The target is D,D-heptose 1,7-bisphosphate phosphatase from Pseudomonadota, an enzyme of the pathway that supplies heptose for lipopolysaccharide. The site is built mostly from loops and combines exposed aromatic rings with patches of both charges.

Target sequence: MSGVKTAFLDRDGVINVDVAYLSRWKDFRFVPGTVDALRQLQALGYQLVVVTNQSGIARGYYTEDDYQALTCQMRQALADEGVTLAGVYHCPHLPGAEVARYAQDCDCRKPAPGMILRAARELGADLPASILVGDKDSDIQAARAAGVGRAFLVRSGQDLTLLESARADACFDDLADCVSALAP

The starting design, a helical minibinder of 72 residues: MRPWSGELFARYRAFRAASRGMGAEEYLALLAAERDEELADIVLDYEDFDDPELKAAVRELARRLREERRRR

The predicted pose of the binder on its target:
Amino acid sequence: MSGVKTAFLDRDGVINVDVAYLSRWKDFRFVPGTVDALRQLQALGYQLVVVTNQSGIARGYYTEDDYQALTCQMRQALADEGVTLAGVYHCPHLPGAEVARYAQDCDCRKPAPGMILRAARELGADLPASILVGDKDSDIQAARAAGVGRAFLVRSGQDLTLLESARADACFDDLADCVSALAP
Amino acid sequence: MRPWSGELFARYRAFRAASRGMGAEEYLALLAAERDEELADIVLDYEDFDDPELKAAVRELARRLREERRRR
């Protein structure tokens, strides 16, 4: 059975404005143009999957319950705008971190590919036909390790170096800019 | 119980810009001068360190900052 082409998306700095350790809906803001860009990705035939490192859980800055509540609110806000996320995957781990049960060295924390590979198994993703959009070099590394066909960086999160930019297939100002470039 | 600062990411971006192209010793000195545990944490979480000795030194700096805060 052929897999489904998938857009793997970082959350912080791609979907939402990154404020570091974001944990509460009142502090959540979509990067401008993101909701329309996500609708356009769906129209181009992509299923949408979020893959996000959430080391704030391991550091004790917020809890798994805080993360799940925020995620539920994000998914509802997107659904109200016609955007359905096929899956949302997170890594709560950080080696040596303050909260013991999350202080493990795992295979899911980007740049490791574990969240992407799990999504591919569970959702039937066609990784070579798929894309990743992130704002960090670790996002690109995770995409390459998983076999995602194209990996893009956006400047709506952290500033990108020339070396980081060279490792991506292309760089864009934000997700909307990226998605506009995908439309023929 | 830390109040969440909307400006932490801005501080991280400023540090990243200021430290661009620095060698490990200068990078660590710049980060240490901030005396900012949250900044050290986000640096560890977000940066892809090519130099494992620098990463270990930043981890040690973050640990010391945390210990100093606890003793107050």

Every verdict on binding comes from a predicted interface, so structures and outcomes alike are computed, not measured. Each design is made from the running best and compared with it, and its substitutions are carried forward only where stated.

## Design 1: W4Y+D41E

Binder W4, in the opening loop, lies against target V19 through L22, while D41 in helix 3 forms a salt bridge with target R59 and a hydrogen bond with target Y61. The pair of substitutions is computed to be strongly unfavorable. No reliable pose emerges, and the effects of the smaller ring and the longer acid cannot be separated.

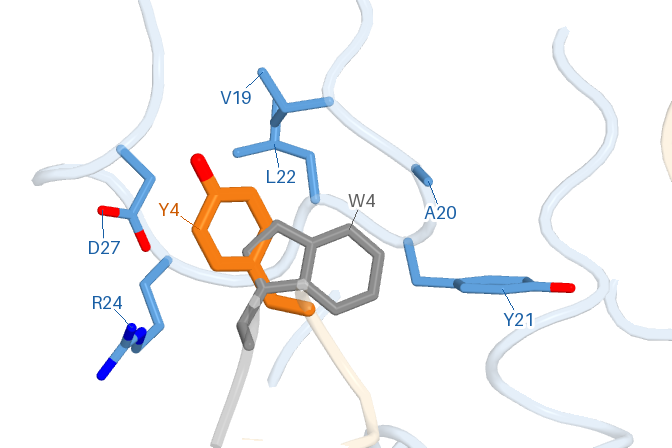
W4Y near target V19, A20, Y21 and L22, with the old side chain gray, the new one orange and target residues blue. The close-ups each come from a single predicted structure, whose polar contacts are dashed; some don't hold up in repeat predictions, and the text doesn't count them.

## Design 2: R13H

In helix 1, binder R13 forms a salt bridge with target D159. With histidine there, the modelled interface deteriorates sharply, and the binder cannot be placed with confidence. Shorter and mostly neutral, histidine probably cannot maintain the ion pair.

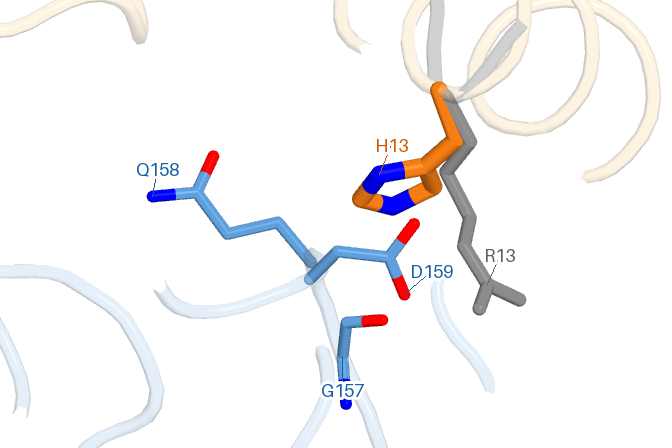
R13H, laid onto the earlier pose, beside target G157, Q158 and D159.

## Design 3: F9Q+D48K

Binder F9 in helix 1 rests on target D18, V19 and G157; the binder's loop residue D48 hydrogen-bonds to target Q141, close to the like-charged target D137. The calculation strongly disfavors the combination and gives no dependable pose. Lost aromatic packing may outweigh any relief of repulsion, although neither substitution is tested alone.

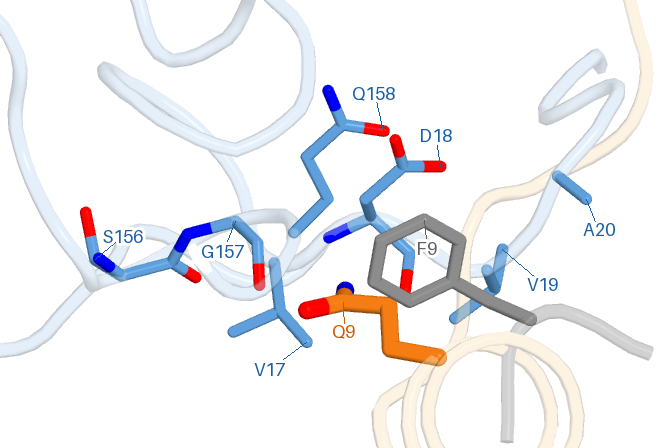
F9Q, superposed on the earlier pose, near target D18, V19 and G157.

## Design 4: L8F

Binder L8, in helix 1, sits against target A20 and Y21. Phenylalanine is computed to be unfavorable. The pose is uncertain, but a rigid ring may be too bulky for the space that leucine fills.

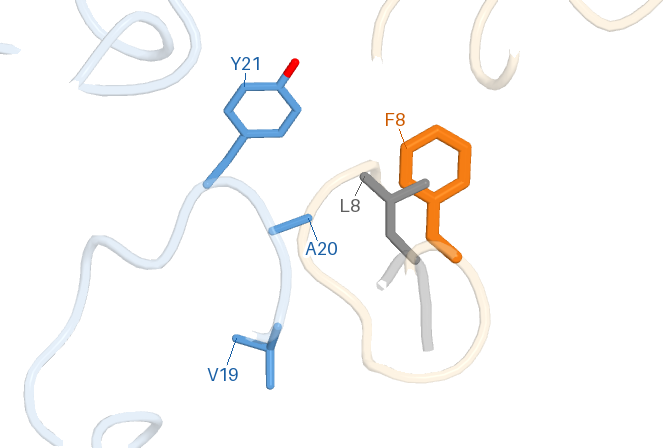
L8F beside target V19, A20 and Y21.

## Design 5: R13H+R16D

Binder R13 pairs with target D159. One turn along, R16 touches target Q158, hydrogen-bonds to the D159 backbone and pairs with E164. This design is heavily disfavored by the calculation and has no trustworthy pose. An acid would plausibly be repelled here, but R13H is already very costly alone.

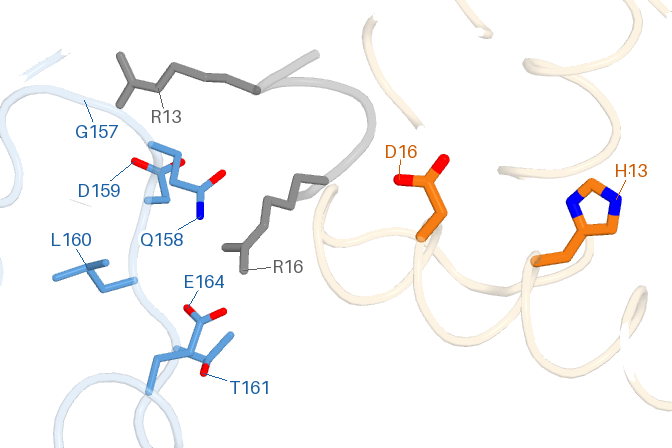
R13H+R16D, laid onto the earlier pose, facing target Q158, D159 and E164.

## Design 6: R13N

Asparagine replaces binder R13, the salt-bridge partner of target D159. The modelled interface deteriorates greatly, leaving the binder's placement unresolved. As with histidine, the result suggests a need for reach, positive charge or both.

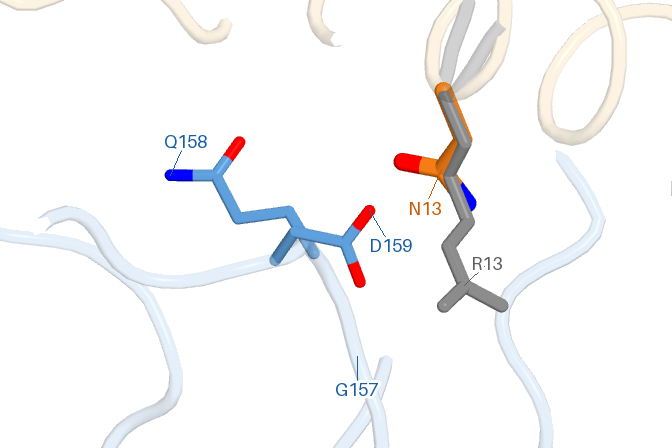
R13N, set on the earlier pose, near target G157, Q158 and D159.

## Design 7: R2E

Binder R2, in the opening loop, leans on target Y61. Reversing its charge is computed to be favorable, and this design becomes the running best. E2 only grazes target R24 and K26, so the likely benefit is general electrostatic complementarity with those basic residues.

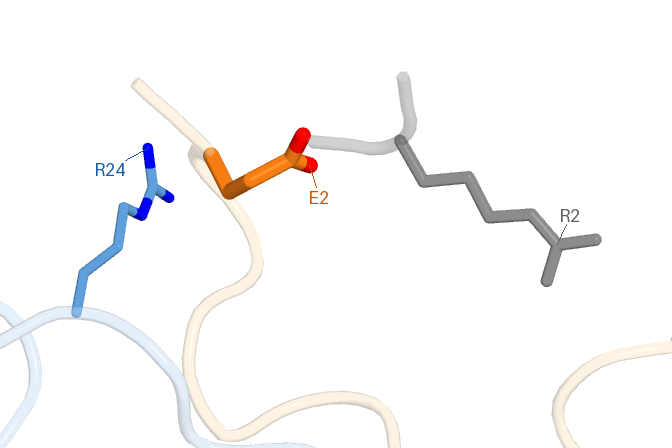
R2E near target R24, with the old binder laid onto the new pose.

## Design 8: F9Y+E38F

Binder F9 covers target D18, V19 and G157, and E38 in helix 3 lies against target Y61. The modelled interface improves, and both substitutions are carried forward. Y9 keeps the packing and adds hydrogen bonds to the backbone of target G157 and Q158, while F38 meets target Y61. Binder D41 loses its backbone hydrogen bond to target R59, and D48 its bond to target Q141. Either the new hydroxyl or the pairing of rings could account for the gain.

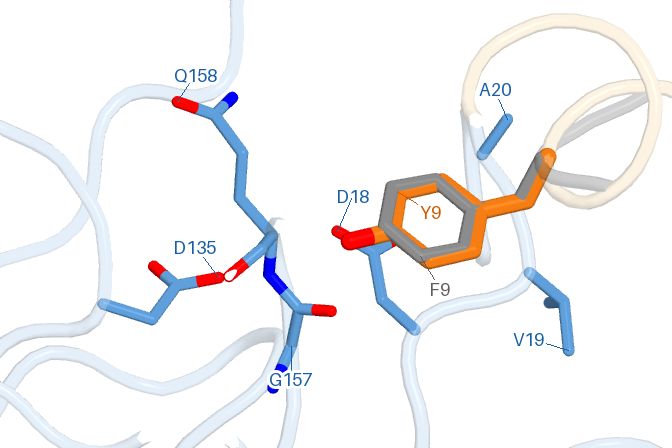
F9Y among target D18, V19, G157 and Q158.

## Design 9: R13K+R16M

Binder R13 and R16 hold salt bridges to target D159 and E164, respectively. The calculation disfavors their joint replacement. K13 retains its bridge and hydrogen-bonds to the backbone of target G157, whereas M16 finds no lasting partner. Position 16 therefore seems the likelier source of the loss.

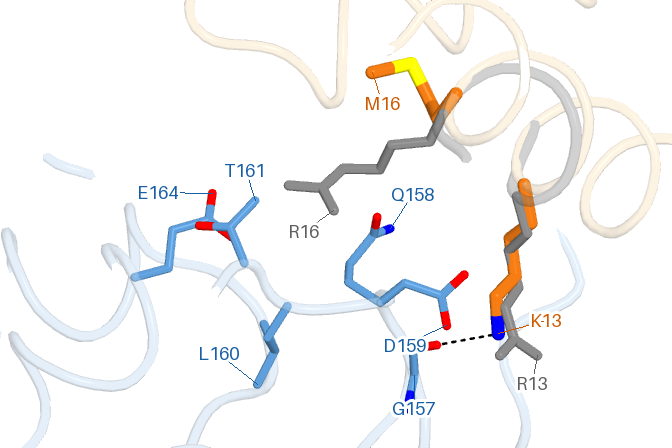
R13K+R16M opposite target G157, Q158, D159 and E164.

## Design 10: Y9F+A17R

Binder Y9 hydrogen-bonds to the backbone of target G157 and Q158; A17, also in helix 1, has no stable contact. The two substitutions are favored by the calculation and enter the running best. F9 keeps the packing without the hydrogen bonds, and both R17 and binder R20 now form salt bridges with target D159. The added charge pairing is the probable reason, though it is not isolated, and the hydroxyl appears dispensable.

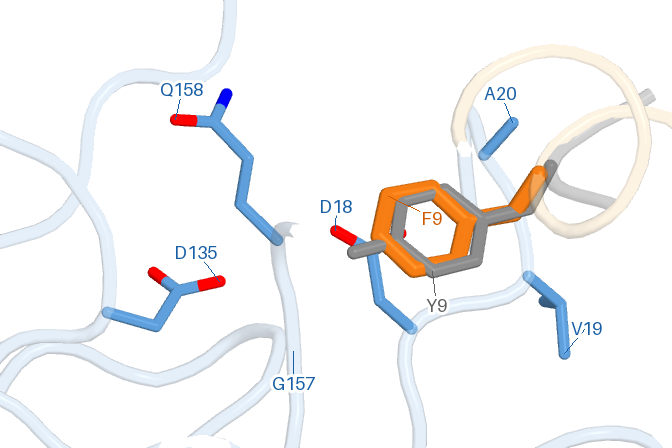
Y9F beside target D18, V19, G157 and Q158.

## Design 11: F38V

The ring of binder F38 lies on target Y61. Valine in its place is computed to be unfavorable. V38 touches target Y21 and Y61, and binder D41 and I42 gain contacts, but binder L8 comes away from target A20 and Y21. The smaller, branched side chain may reseat helix 3 at the expense of helix 1.

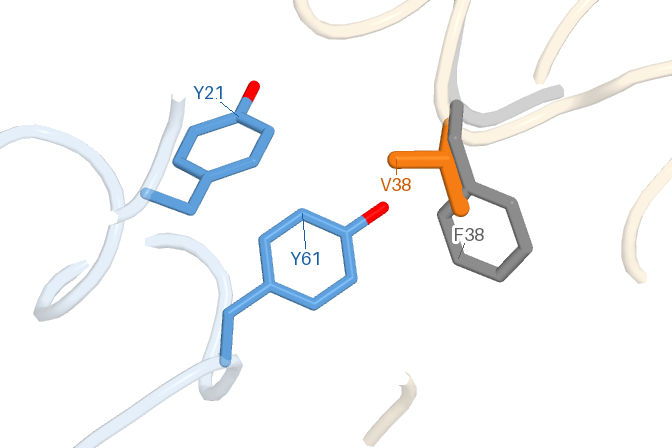
F38V with target Y21 and Y61.

## Design 12: R20L

From the loop after helix 1, binder R20 pairs with target D159 and rests against T161. The modelled interface deteriorates with leucine. L20 merely brushes target T161, and a salt bridge from binder E2 to target R24 also disappears. A hydrocarbon side chain cannot pair with an acid, which likely explains the cost.

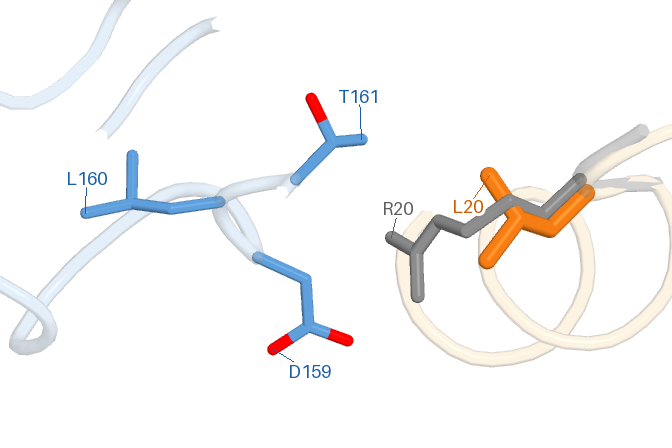
R20L near target D159, L160 and T161.

## Design 13: R16S+R20E

Binder R16 engages target Q158, D159 and E164, and R20 engages target D159 and T161. Together the substitutions are disfavored by the calculation. Neither new residue keeps a steady contact, although binder F9 and Y46 gain packing against target Q158. Serine is presumably too short, and glutamate ill suited to an acidic surface.

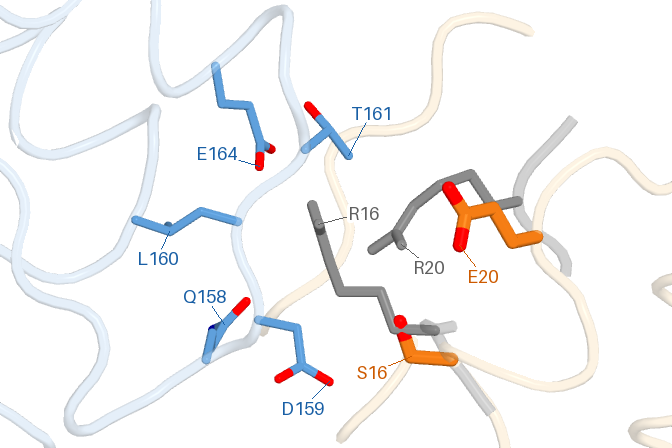
R16S+R20E facing target Q158, D159, T161 and E164.

## Design 14: W4A+D41R

In the running best, binder W4 lies across target Y21 and Y61, and D41 pairs with target R59. The change is computed to be highly unfavorable. A4 makes no steady contact, and binder I42 loses its hold on target A20 and Y21. R41 gains a salt bridge to target E98 but sits beside the positive target R59. Lost aromatic surface and charge repulsion may both contribute.

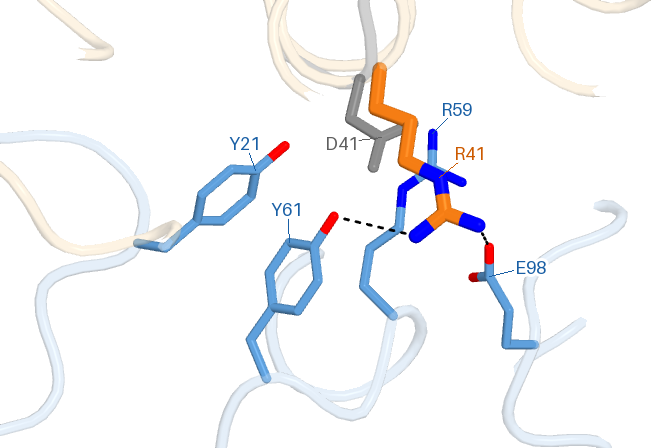
D41R among target Y21, R59, Y61 and E98.

## Design 15: R16H+I42T

Binder R16 reaches target Q158, D159 and E164, while I42 in helix 3 packs against target A20 and hydrogen-bonds through its backbone to target Y21. Here the modelled interface deteriorates severely. H16 has no persistent partner, T42 keeps only the backbone bond, and binder W4 parts from both target tyrosines. The damage plausibly reflects weakening of the charged and nonpolar patches at once.

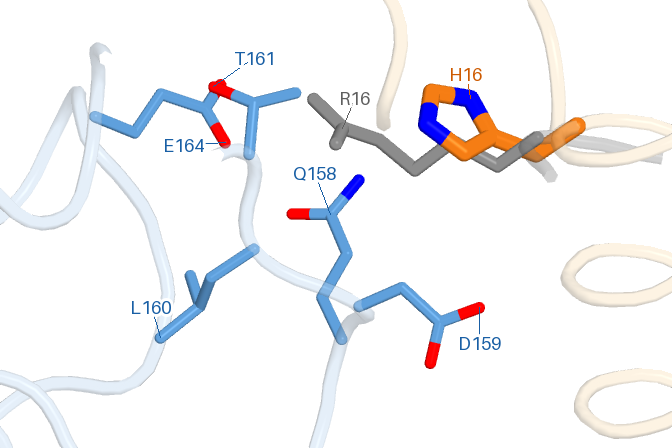
R16H near target Q158, D159 and E164.

## Design 16: D45P+D48E

Binder D45, in helix 3, hydrogen-bonds to target Y21 and S55, pairs with R59 and bonds through its backbone to R109. Binder D48 hydrogen-bonds to target Q141. The calculation disfavors this design by a wide margin and yields no credible pose. Proline removes a well-connected carboxylate and can distort a helix, making it the likelier cause, though D48E may share in the effect.

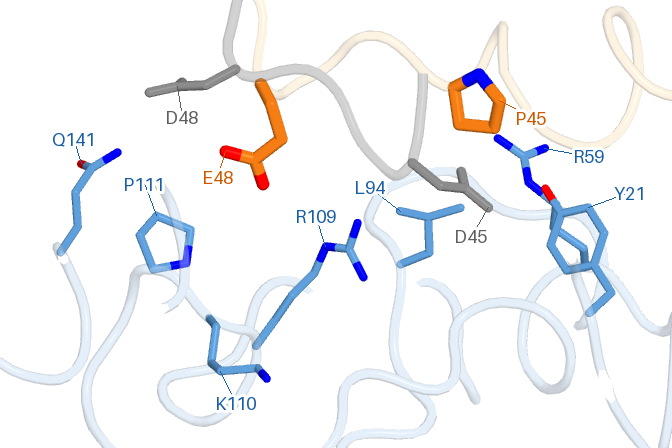
D45P+D48E, laid onto the earlier pose, near target Y21, R59, R109 and Q141.

## Design 17: L44Y

Binder L44, in helix 3, makes only glancing contact with target R59. Tyrosine is computed to be essentially neutral and is not retained. Y44 packs against target L94, and the binder's own R59 gains contact with target G96. These contacts do not explain the lack of benefit.

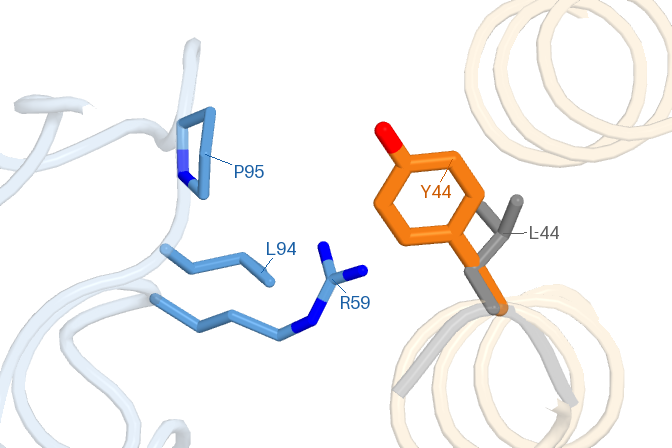
L44Y beside target R59, L94 and P95.

## Design 18: E2M+R17H

Binder E2 forms a salt bridge with target R24, as R17 does with target D159. Replacing both is computed to be strongly unfavorable. M2 settles on target Y21 and Y61, but H17 holds no steady contact. Binder R20 also loses its bridge to target D159, and R16 its hydrogen bond to target Q158. The new packing apparently cannot replace the ion pairs.

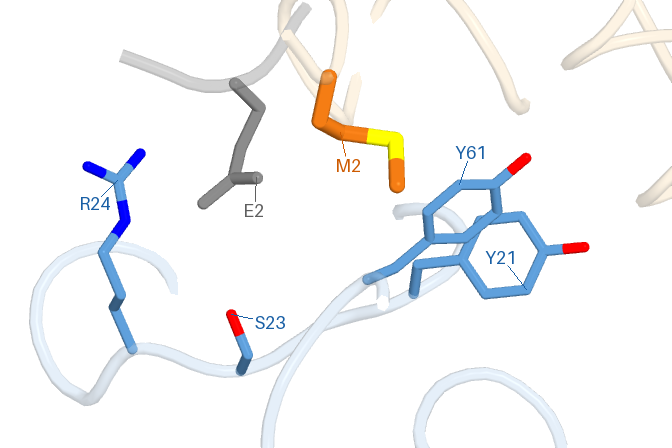
E2M near target Y21, S23, R24 and Y61.

## The overall best

Design 10 is the overall best, with a modelled interface far better than the starting one. Its net substitutions are R2E+A17R+E38F.

Its sequence: MEPWSGELFARYRAFRRASRGMGAEEYLALLAAERDEFLADIVLDYEDFDDPELKAAVRELARRLREERRRR

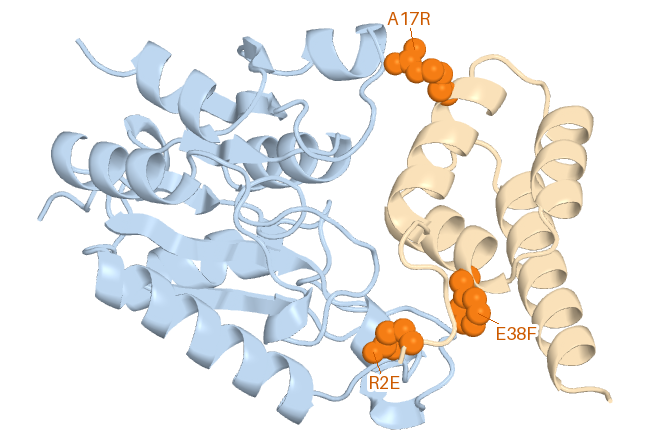
The whole final complex, with the target pale blue, the binder pale orange and side chains that differ from the start as orange spheres.

## What the target wants

The predictions favor long, positive side chains at binder positions 13, 16, 17 and 20, facing the acidic patch around target D159 and E164. Single substitutions support this at 13 and 20, while the evidence at 16 and 17 comes from paired ones. Opposite the target's arginines they favor acids: binder E2 near target R24 and, again judging from pairs, binder D41 and D45 at target R59.

For packing, the favored arrangement places binder W4 and F38 against the target's tyrosines, F9 over target D18, V19 and G157, and the aliphatic L8 and I42 on target A20. Size appears to matter in both directions, since leucine is preferred to phenylalanine at position 8 and phenylalanine to valine at 38. The predictions argue against short, neutral or acidic replacements in the binder's arginine cluster and, less directly, against shrinking W4 or I42, a polar amide at 9, a positive charge at 41 or proline at 45.